Q: The target is 5-carboxymethyl-2-hydroxymuconate isomerase from Streptomycetaceae, with this sequence: MPHLTVEYSANTAGSFDPRSLAEDLHQAVVTIAGGRAGGCKTRFVRQDEVYIADGSPHYAMVHLEIALLSGRTAETKRALSAAAIDLLRRHVAPMPRFEVQCSVDIRDLDGDAYARHDEPRTEQ

The starting antibody Fv, numbered sequentially along each chain, is: VH: QVQLVQSGAEVKKPGASVKVSCKGSGYTLLVKLIHWVRQAPGQRLEWIGEIVFLIGATKYNQKFKGRVTLTVDISASTAYMELSSLRSEDTAVYYCARVRFNSRKDTLEVIWGQGTLVTVSS VL: DVVMTQSPLSLPVTPGEPASISCRSSQSLDDGFGNTNLNWYLQKPGQSPQLLIYGASNRASGVPDRFSGSGSGTDFTLKISRVEAEDVGVYYCMQTLEVPHTFGQGTKVEIK

Modelled complex:
């Protein structure tokens, strides 16, 4: 049920491995916020057109949103965002020609309105 | 294969401190949860605390509040438990355990250290 | 603290026969996120504990399918469909809902 969205500017493409980052992010969610990591879904969204601050082409961004069912404490969410921002820092390769601005936001999903259905795999 | 290797047995006097190490071999303790658990002779397992390896966030059993400190050394892939103001009832085998979600198998994995006997005697 | 109570505390068994261990918690171990925060461990003689079951009913990697867990809320059961000689040791239930995490007293399983 955790939904993760990594939104990144095109000039950061290739500076991190999406699969490796997603694996670490799923581990961080389960370790810090609990639950079954089999429900974690991470998507990577490349942004080809961005305007950051004054529009200088030297700015770059990587923004992570983690949406969880509501009910975690503020302490838990702060610990998760701290781990997640450190993971972004470790995964994004140095880009000395750019100012890379990383951020993490933890968002609650309304558990009373959240619905899901999984279609099982029936063929190998 | 990952194994957790703990430091060797220790004999301490009351009032002293002990620091037990727990080293992961060659790979990722990065975003893992490290539990510390003890077992006094003939007694049940007792949870001491936990630390999130990457960020050093801790939770402690309040029974040990003020006497236990959990730390990590990321570059050495090692977690530590220090217990101060030792008493005879602290005589136990001390274990570390790493909790990890295996994303490929969608399973929880727990790997335990071999245990460290700490004996507190006058 | 959440009190975990196991029964029986001693369980002599005959190889090939089923075994069942009960664990009861002083409060529900179900959380608001769809999880049941109950694990089962086996500590074989002279060894470190090993995880058998997590989330009340999920078998850990490498654990034989003769082990199964069930229950929710406050009442939990570990079953061994056909006990083998290698299954001797002390079985512990553990709650992971509340800090401090707490263990049951242990159930010593031994061959008659």
């Amino acid at each position: 049920m955790p939904h993760l969205t990594v939104e990144y500017s095109a000039n950061t493409a290739g500076s991190f491995d999406p699969r490796s980052l997603a694996e670490d992010l799923h581990q961080a969610v389960v370790t810090i916020a609990g639950g079954r990591a089999g429900g974690c879904k991470t998507r990577f969204v490349r942004q080809d057109e961005v305007y950051i601050a004054d529009g200088s082409p030297h700015y770059a961004m990587v923004h992570l949103e983690i949406a969880l069912l509501s009910g975690r404490t503020a302490e838990t969410k702060r610990a998760l965002s701290a781990a997640a921002i450190d993971l972004l820092r470790r995964h994004v390769a140095p880009m000395p020609r750019f100012e890379v601005q990383c951020s993490v936001d933890i968002r609650d999903l309304d558990g009373d309105a959240y619905a899901r259905h999984d279609e099982p795999r029936t063929e190998q | 294969q990952v194994q957790l290797v703990q430091s060797g047995a220790e004999v301490k006097k009351p009032g002293a401190s002990v620091k037990v190490s727990c080293k992961g071999s060659g790979y990722t303790l990065l975003v893992k949860l490290i539990h510390w658990v003890r077992q006094a002779p003939g007694q049940r397992l007792e949870w001491i605390g936990e630390i999130v390896f990457l960020i050093g966030a801790t939770k402690y059993n309040q029974k040990f509040k003020g006497r236990v400190t959990l730390t990590v050394d990321i570059s050495a892939s090692t977690a530590y438990m220090e217990l101060s103001s030792l008493r005879s009832e602290d005589t136990a085998v001390y274990y570390c355990a790493r909790v990890r979600f295996n994303s490929r198998k969608d399973t929880l994995e727990v790997i335990w250290g071999q245990g460290t006997l700490v004996t507190v005697s006058s | 603290d959440v009190v975990m109570t196991q029964s029986p505390l001693s369980l002599p068994v005959t190889p090939g026969e089923p075994a069942s261990i009960s664990c009861r918690s002083s409060q529900s171990l179900d959380d608001g996120f769809g999880n049941t925060n109950l694990n089962w461990y086996l500590q074989k003689p002279g060894q470190s504990p090993q995880l058998l079951i997590y989330g009340a009913s999920n078998r850990a990697s490498g654990v034989p399918d003769r082990f199964s867990g069930s229950g929710s809320g406050t009442d939990f059961t570990l079953k061994i469909s056909r006990v083998e000689a290698e299954d001797v040791g002390v079985y512990y239930c553990m709650q992971t809902l509340e800090v401090p995490h707490t263990f049951g007293q242990g159930t010593k399983v031994e061959i008659k």

A: All the structures and binding outcomes discussed here are computed predictions, not experimental measurements.

Q: What happens when heavy-chain Phe101 is changed to Ala?

A: The mutation is predicted to be neutral, so the starting design remains the template. This CDR-H3 residue hydrogen-bonds to target Gln27 through its backbone, which Ala can do too, while a contact with target Ala37 gives way to one with Val30. The ring appears dispensable here.

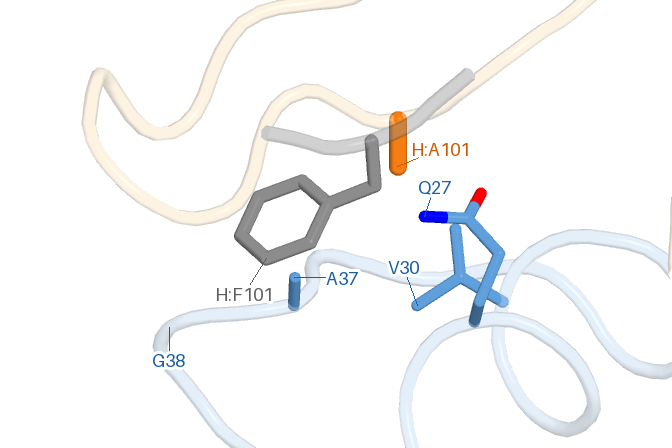
Heavy-chain Phe101 to Ala, with the old side chain in gray, the new one in orange, and target Gln27, Val30, Ala37 and Gly38 in blue. Here and below, any dashes link polar atoms that lie close in one sampled model; the text goes by what most predictions agree on, which may be fewer bonds.

Q: What about heavy-chain Lys32 to Phe, in CDR-H1?

A: This mutant ranks better and becomes the template. Lys only grazes target Gln27 and Thr31, and Phe only grazes Thr31, so direct contacts do not explain the gain. Elsewhere, heavy-chain Arg104 forms a salt bridge with target Glu23, which suggests an indirect effect.

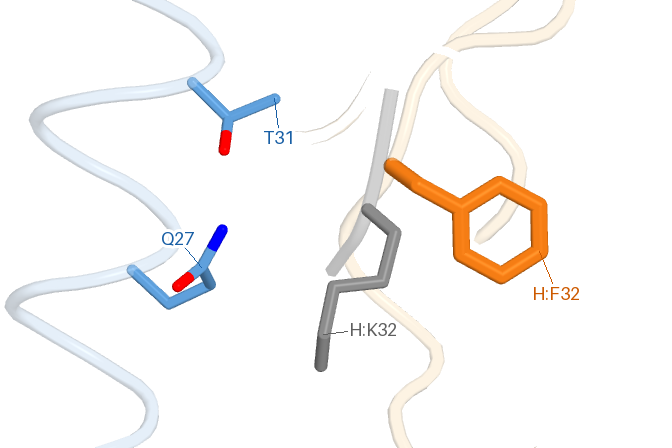
Heavy-chain Lys32 to Phe, with target Gln27 and Thr31.

Q: How does heavy-chain Phe53 to Lys fare?

A: It is predicted to bind worse and is set aside. Neither side chain makes a lasting contact with the target from this CDR-H2 position, but the salt bridge between heavy-chain Arg104 and target Glu23 disappears. Phe may support the shape of the binding loops, though the contacts leave the cause unclear.

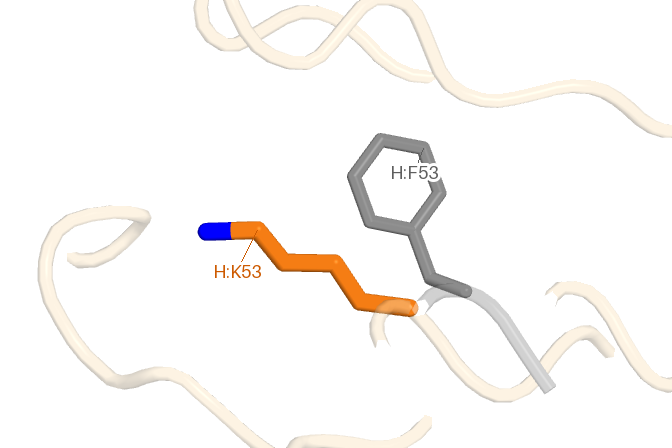
Heavy-chain Phe53 to Lys, with no target residue near enough to be drawn.

Q: And heavy-chain Val31 to Gln, in CDR-H1?

A: The calculation disfavors it, so Val stays. Val nestles among target Gln27, Ala28, Thr31 and Leu87, all in helices. Gln keeps the Gln27 contact and hydrogen-bonds to target Asp24 and, through its backbone, to Thr31, but leaves Ala28 and Leu87. The new polar bonds apparently do not repay the lost nonpolar contact.

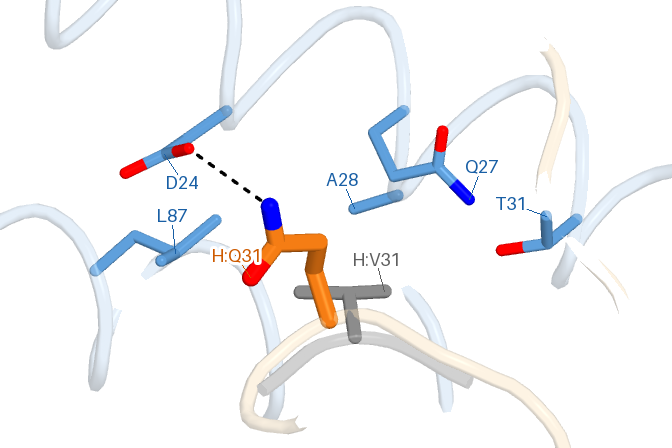
Heavy-chain Val31 to Gln, with target Asp24, Gln27, Ala28, Thr31 and Leu87.

Q: What does heavy-chain Ile55 to Lys do?

A: It comes out behind in the prediction, and the template is unchanged. Ile, in CDR-H2, lies along target Ala79, Ala82 and Ala83. Lys touches Ala82 and Asp86 without forming a salt bridge. Among other shifts, heavy-chain Leu54 loses target Ala83, and the backbone hydrogen bond of heavy-chain Phe101 moves from target Gln27 to Thr31. A helix face lined with methyl groups probably offers little to a charged side chain.

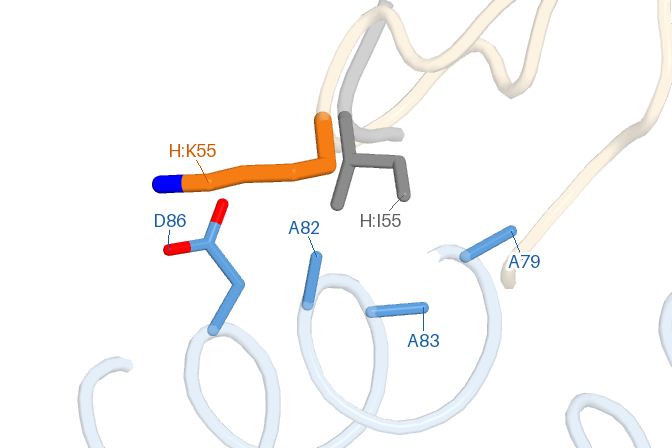
Heavy-chain Ile55 to Lys, with target Ala79, Ala82, Ala83 and Asp86.

Q: What about heavy-chain Ser103 to Phe, in CDR-H3?

A: This mutant is predicted to bind far better and is the new template. Ser scarcely reaches target His26 and Gln27, whereas Phe rests against both and extends to Val30 and Ala37. The ring likely buries a partly nonpolar patch that Ser leaves open. The gain comes despite the loss of the salt bridge from heavy-chain Arg104 to target Glu23.

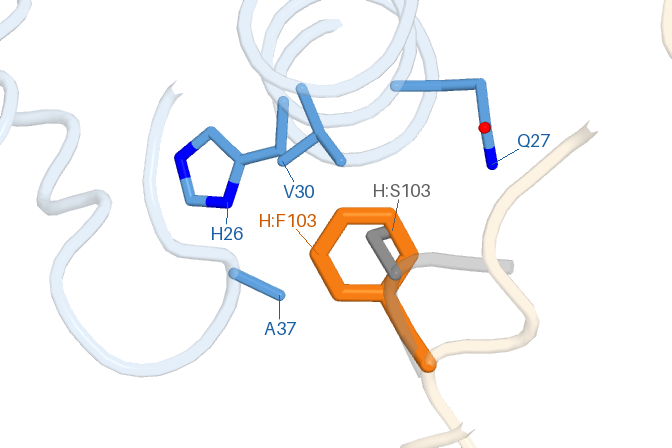
Heavy-chain Ser103 to Phe, with target His26, Gln27, Val30 and Ala37.

Q: How does heavy-chain Leu30 to Ala compare?

A: It ranks worse, so Leu is kept. Leu, in CDR-H1, only brushes target Arg90, and Ala has no stable contact. The cost may lie with the neighbors: heavy-chain Val31 shifts from target Gln27 and Leu87 toward Thr31 and Ile32, and heavy-chain Leu54 loses target Ala83.

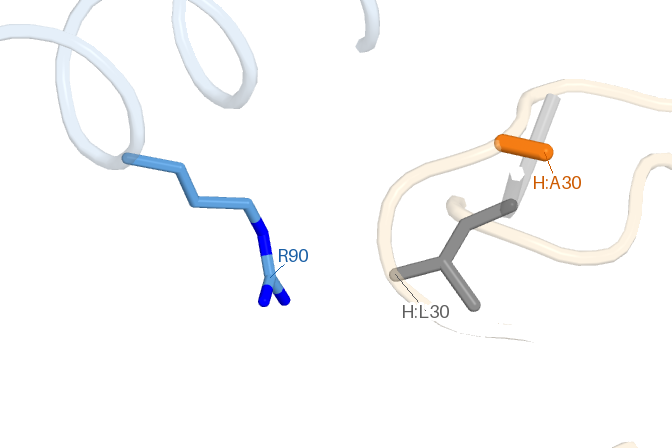
Heavy-chain Leu30 to Ala, with target Arg90.

Q: And heavy-chain Val52 to Gly, in CDR-H2?

A: That is predicted to be strongly deleterious and is not carried forward. Val sits against target Ile32, a hydrophobic contact that vanishes with Gly, and heavy-chain Leu54 again loses target Ala83. Removing the side chain plausibly leaves a gap and loosens the loop.

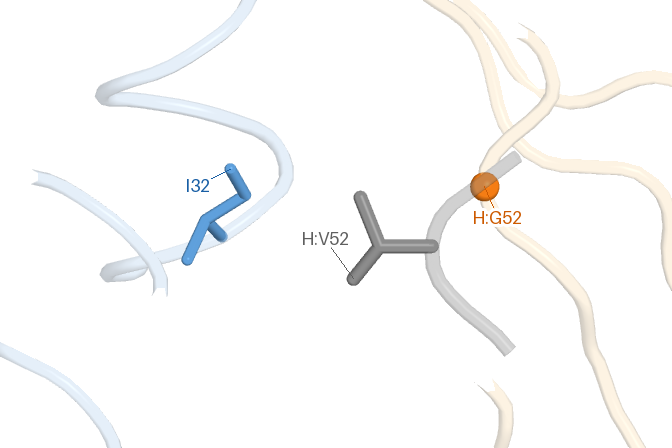
Heavy-chain Val52 to Gly, with target Ile32.

Q: What happens with heavy-chain Leu54 to Gln?

A: It ranks about the same, and the template keeps Leu. From CDR-H2, Leu contacts target Ala83, Asp86, Leu87 and Arg90. Gln retains all but Arg90 and adds hydrogen bonds to Asp86 and the Ala83 backbone. Heavy-chain Leu30 and Lys59 also settle against target Arg90 and Glu75, respectively. This mixed surface seems to accept a polar side chain that finds bonding partners.

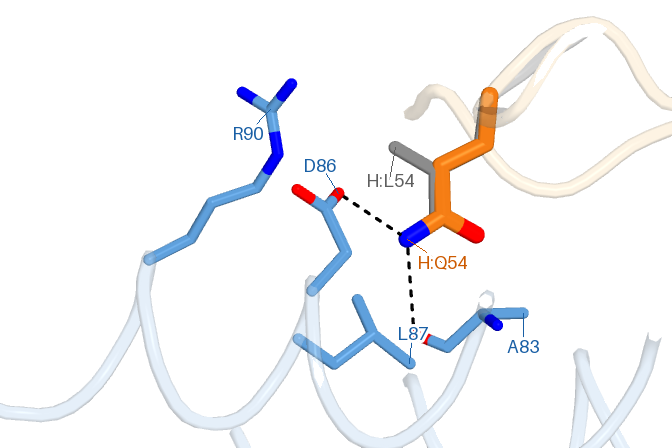
Heavy-chain Leu54 to Gln, with target Ala83, Asp86, Leu87 and Arg90.

Q: What about heavy-chain Leu29 to Ser, in CDR-H1?

A: The mutant comes out ahead in the prediction and takes over as the template. Leu makes only glancing contact with target Asp24, while Ser hydrogen-bonds to it. A small hydroxyl group is probably a better neighbor for that carboxylate than a hydrocarbon is. Heavy-chain Val31 also gains contact with target Asp24, and heavy-chain Ile55 with target Asp86.

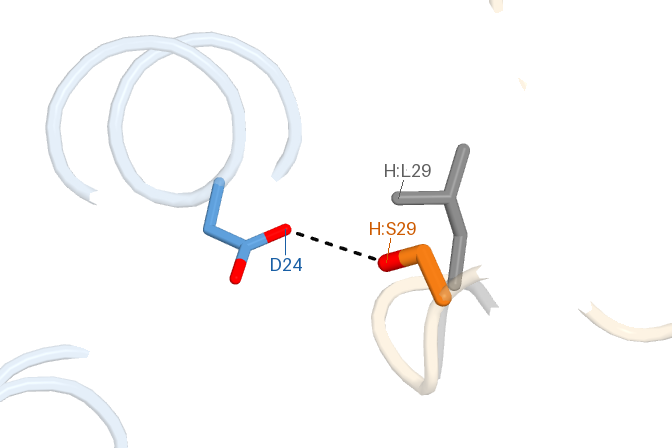
Heavy-chain Leu29 to Ser, with target Asp24.

Q: How does light-chain Gly32 to Asn fare?

A: The prediction is neutral, so Gly stays. Either residue at this CDR-L1 position merely skims target Leu69, and the added amide finds no new partner on the target.

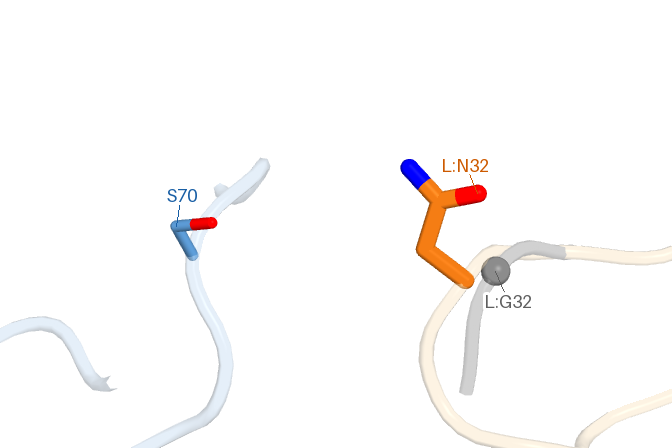
Light-chain Gly32 to Asn, with target Ser70.

Q: What does heavy-chain Phe103 to Met do?

A: Met is disfavored by the calculation, and Phe remains. Met still reaches target His26, Val30 and Ala37 but gives up Gln27, and heavy-chain Ser29 and Val31 both lose their contacts with target Asp24. A flexible chain may cover this patch less well than a flat ring.

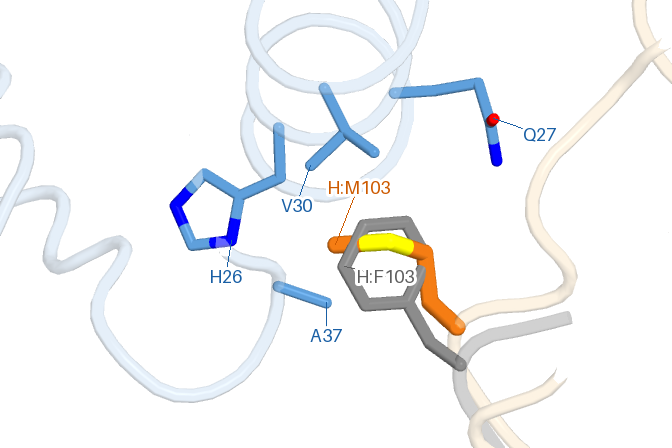
Heavy-chain Phe103 to Met, with target His26, Gln27, Val30 and Ala37.

Q: And heavy-chain Phe103 to His?

A: It ranks far worse and is dropped. His stays against target His26 and Gln27, hydrogen-bonds to Gln27 and reaches Glu23, but abandons Val30 and Ala37. Heavy-chain Ile55 also loses target Asp86. The smaller, more polar ring seems to turn toward polar partners and leave the nonpolar part of the patch uncovered.

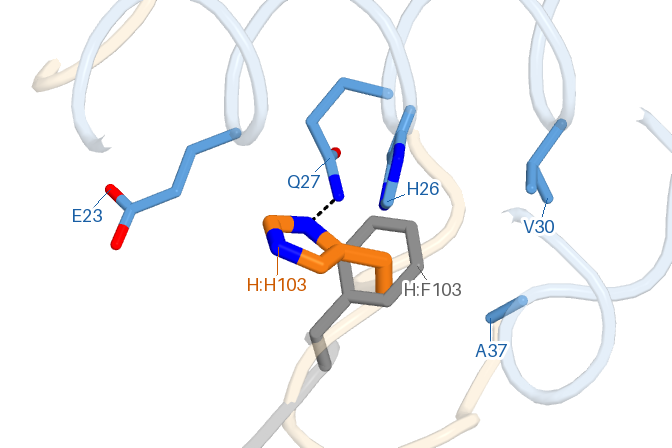
Heavy-chain Phe103 to His, with target Glu23, His26, Gln27, Val30 and Ala37.

Q: What about heavy-chain Phe103 to Tyr?

A: Tyr is predicted to bind worse, leaving the template as it is. It keeps target His26 and Ala37 and hydrogen-bonds to the Ala37 backbone, but loses Gln27 and Val30. Accommodating the hydroxyl probably moves the ring from where Phe sits.

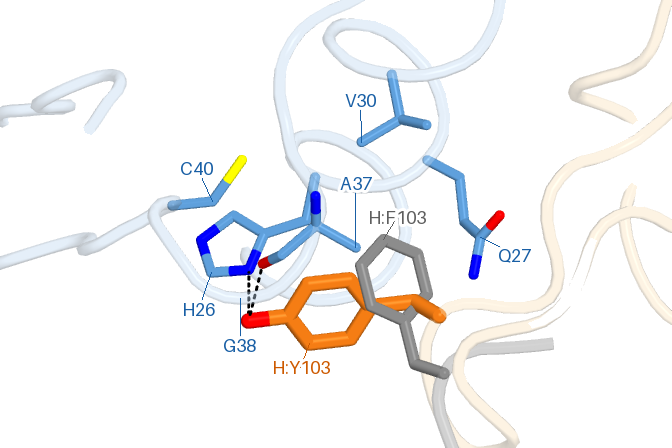
Heavy-chain Phe103 to Tyr, with target His26, Gln27, Val30, Ala37, Gly38 and Cys40.

Q: How does heavy-chain Ile55 to Tyr compare?

A: It comes out far behind in the prediction, so Ile stays. In this template Ile spans target Ala79, Ala82, Ala83 and Asp86. Tyr holds only Ala82, and heavy-chain Leu54 loses target Ala83. The ring may be too bulky to lie along this helix, where Lys also fails to reproduce the fit of Ile.

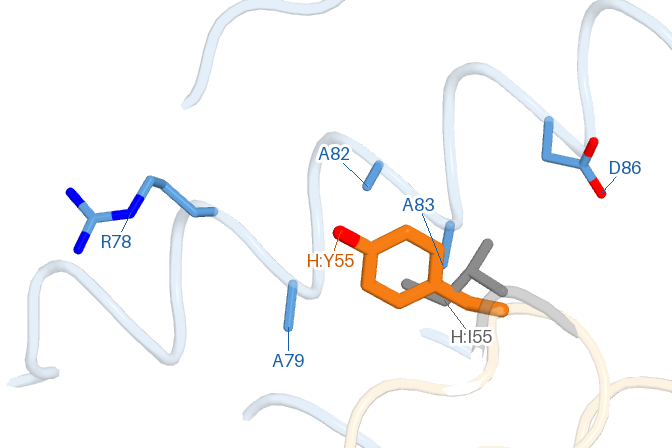
Heavy-chain Ile55 to Tyr, with target Arg78, Ala79, Ala82, Ala83 and Asp86.

Q: What happens with heavy-chain Phe103 to Ile?

A: The mutation is predicted to be deleterious and is not kept. Ile touches target His26, Gln27, Val30 and Ala37 just as Phe does, so its partners alone do not explain the result. Heavy-chain Ser29 and Val31 lose target Asp24, as they do with Met, which may contribute. New hydrogen bonds from heavy-chain Arg100 to target Gln27 and from the heavy-chain Phe101 backbone to target Thr31 apparently do not compensate.

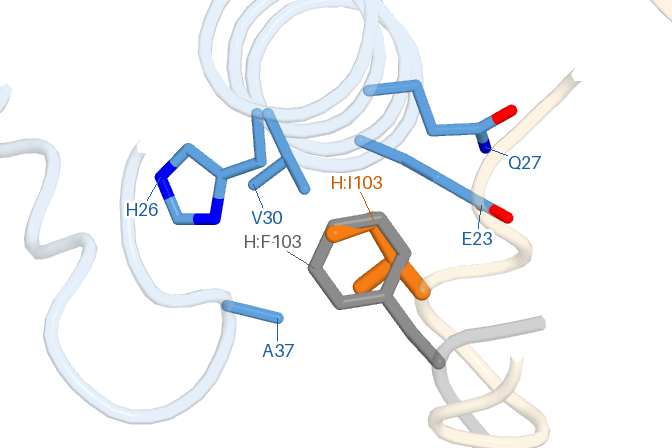
Heavy-chain Phe103 to Ile, with target Glu23, His26, Gln27, Val30 and Ala37.

Q: And heavy-chain Leu30 to Ile?

A: It ranks about level with the template, which keeps Leu. Ile makes fuller contact with target Arg90, to no clear predicted benefit. Taken with the Ala mutant, this suggests that side-chain bulk matters more here than contact with Arg90.

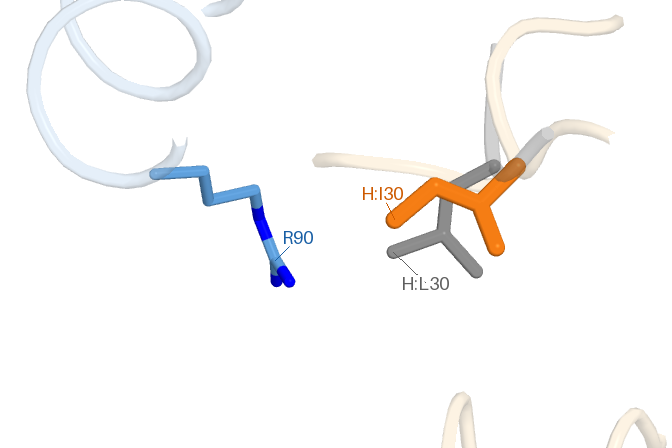
Heavy-chain Leu30 to Ile, with target Arg90.

Q: Which design ranks best overall?

A: The one combining heavy-chain Leu29 to Ser, Lys32 to Phe and Ser103 to Phe. It is predicted to bind far better than the starting design, and its interface is modelled with confidence.

Its sequence is: VH: QVQLVQSGAEVKKPGASVKVSCKGSGYTSLVFLIHWVRQAPGQRLEWIGEIVFLIGATKYNQKFKGRVTLTVDISASTAYMELSSLRSEDTAVYYCARVRFNFRKDTLEVIWGQGTLVTVSS VL: DVVMTQSPLSLPVTPGEPASISCRSSQSLDDGFGNTNLNWYLQKPGQSPQLLIYGASNRASGVPDRFSGSGSGTDFTLKISRVEAEDVGVYYCMQTLEVPHTFGQGTKVEIK

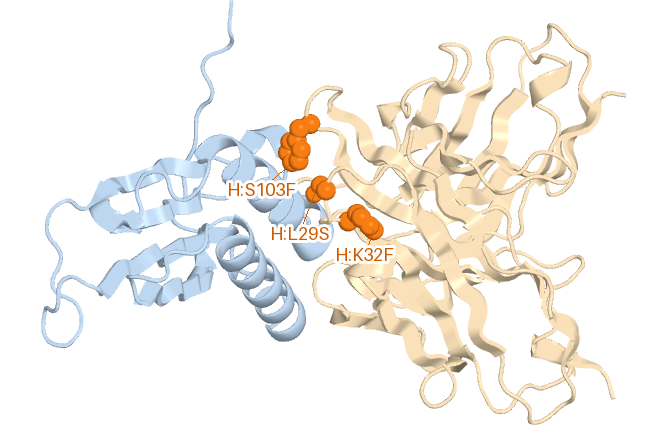
The whole final complex, with the target in pale blue, the binder in pale orange and the side chains that differ from the start as orange spheres.

Q: What does this target want from a binder?

A: The predictions favor well-fitted nonpolar side chains against its helices. Heavy-chain position 103 prefers Phe, covering target His26, Gln27, Val30 and Ala37, over Ser, Met, Ile, Tyr or His. Compact branched residues suit the other nonpolar sites: heavy-chain Val31 against target Ala28 and Leu87, heavy-chain Val52 against target Ile32, and heavy-chain Ile55 along target Ala79, Ala82 and Ala83. Beside target Asp24, a small hydrogen-bonding residue, heavy-chain Ser29, is favored.

The calculation also prefers Phe to Lys at heavy-chain positions 32 and 53, and Leu or Ile to Ala at 30, although these make limited contact or none. Heavy-chain position 54 tolerates Gln, and 101 tolerates Ala in the starting design. In the final model, light-chain Phe33 lies across target Leu69 to Arg72, and light-chain Gly34 and Asn35 hydrogen-bond to target Arg36 and Gly34, respectively, but no mutant tests their importance.

The predictions argue against removing the side chain at heavy-chain position 52, placing Lys or a bulky ring at 55, or trading nonpolar contact for hydrogen bonds at 31 and 103.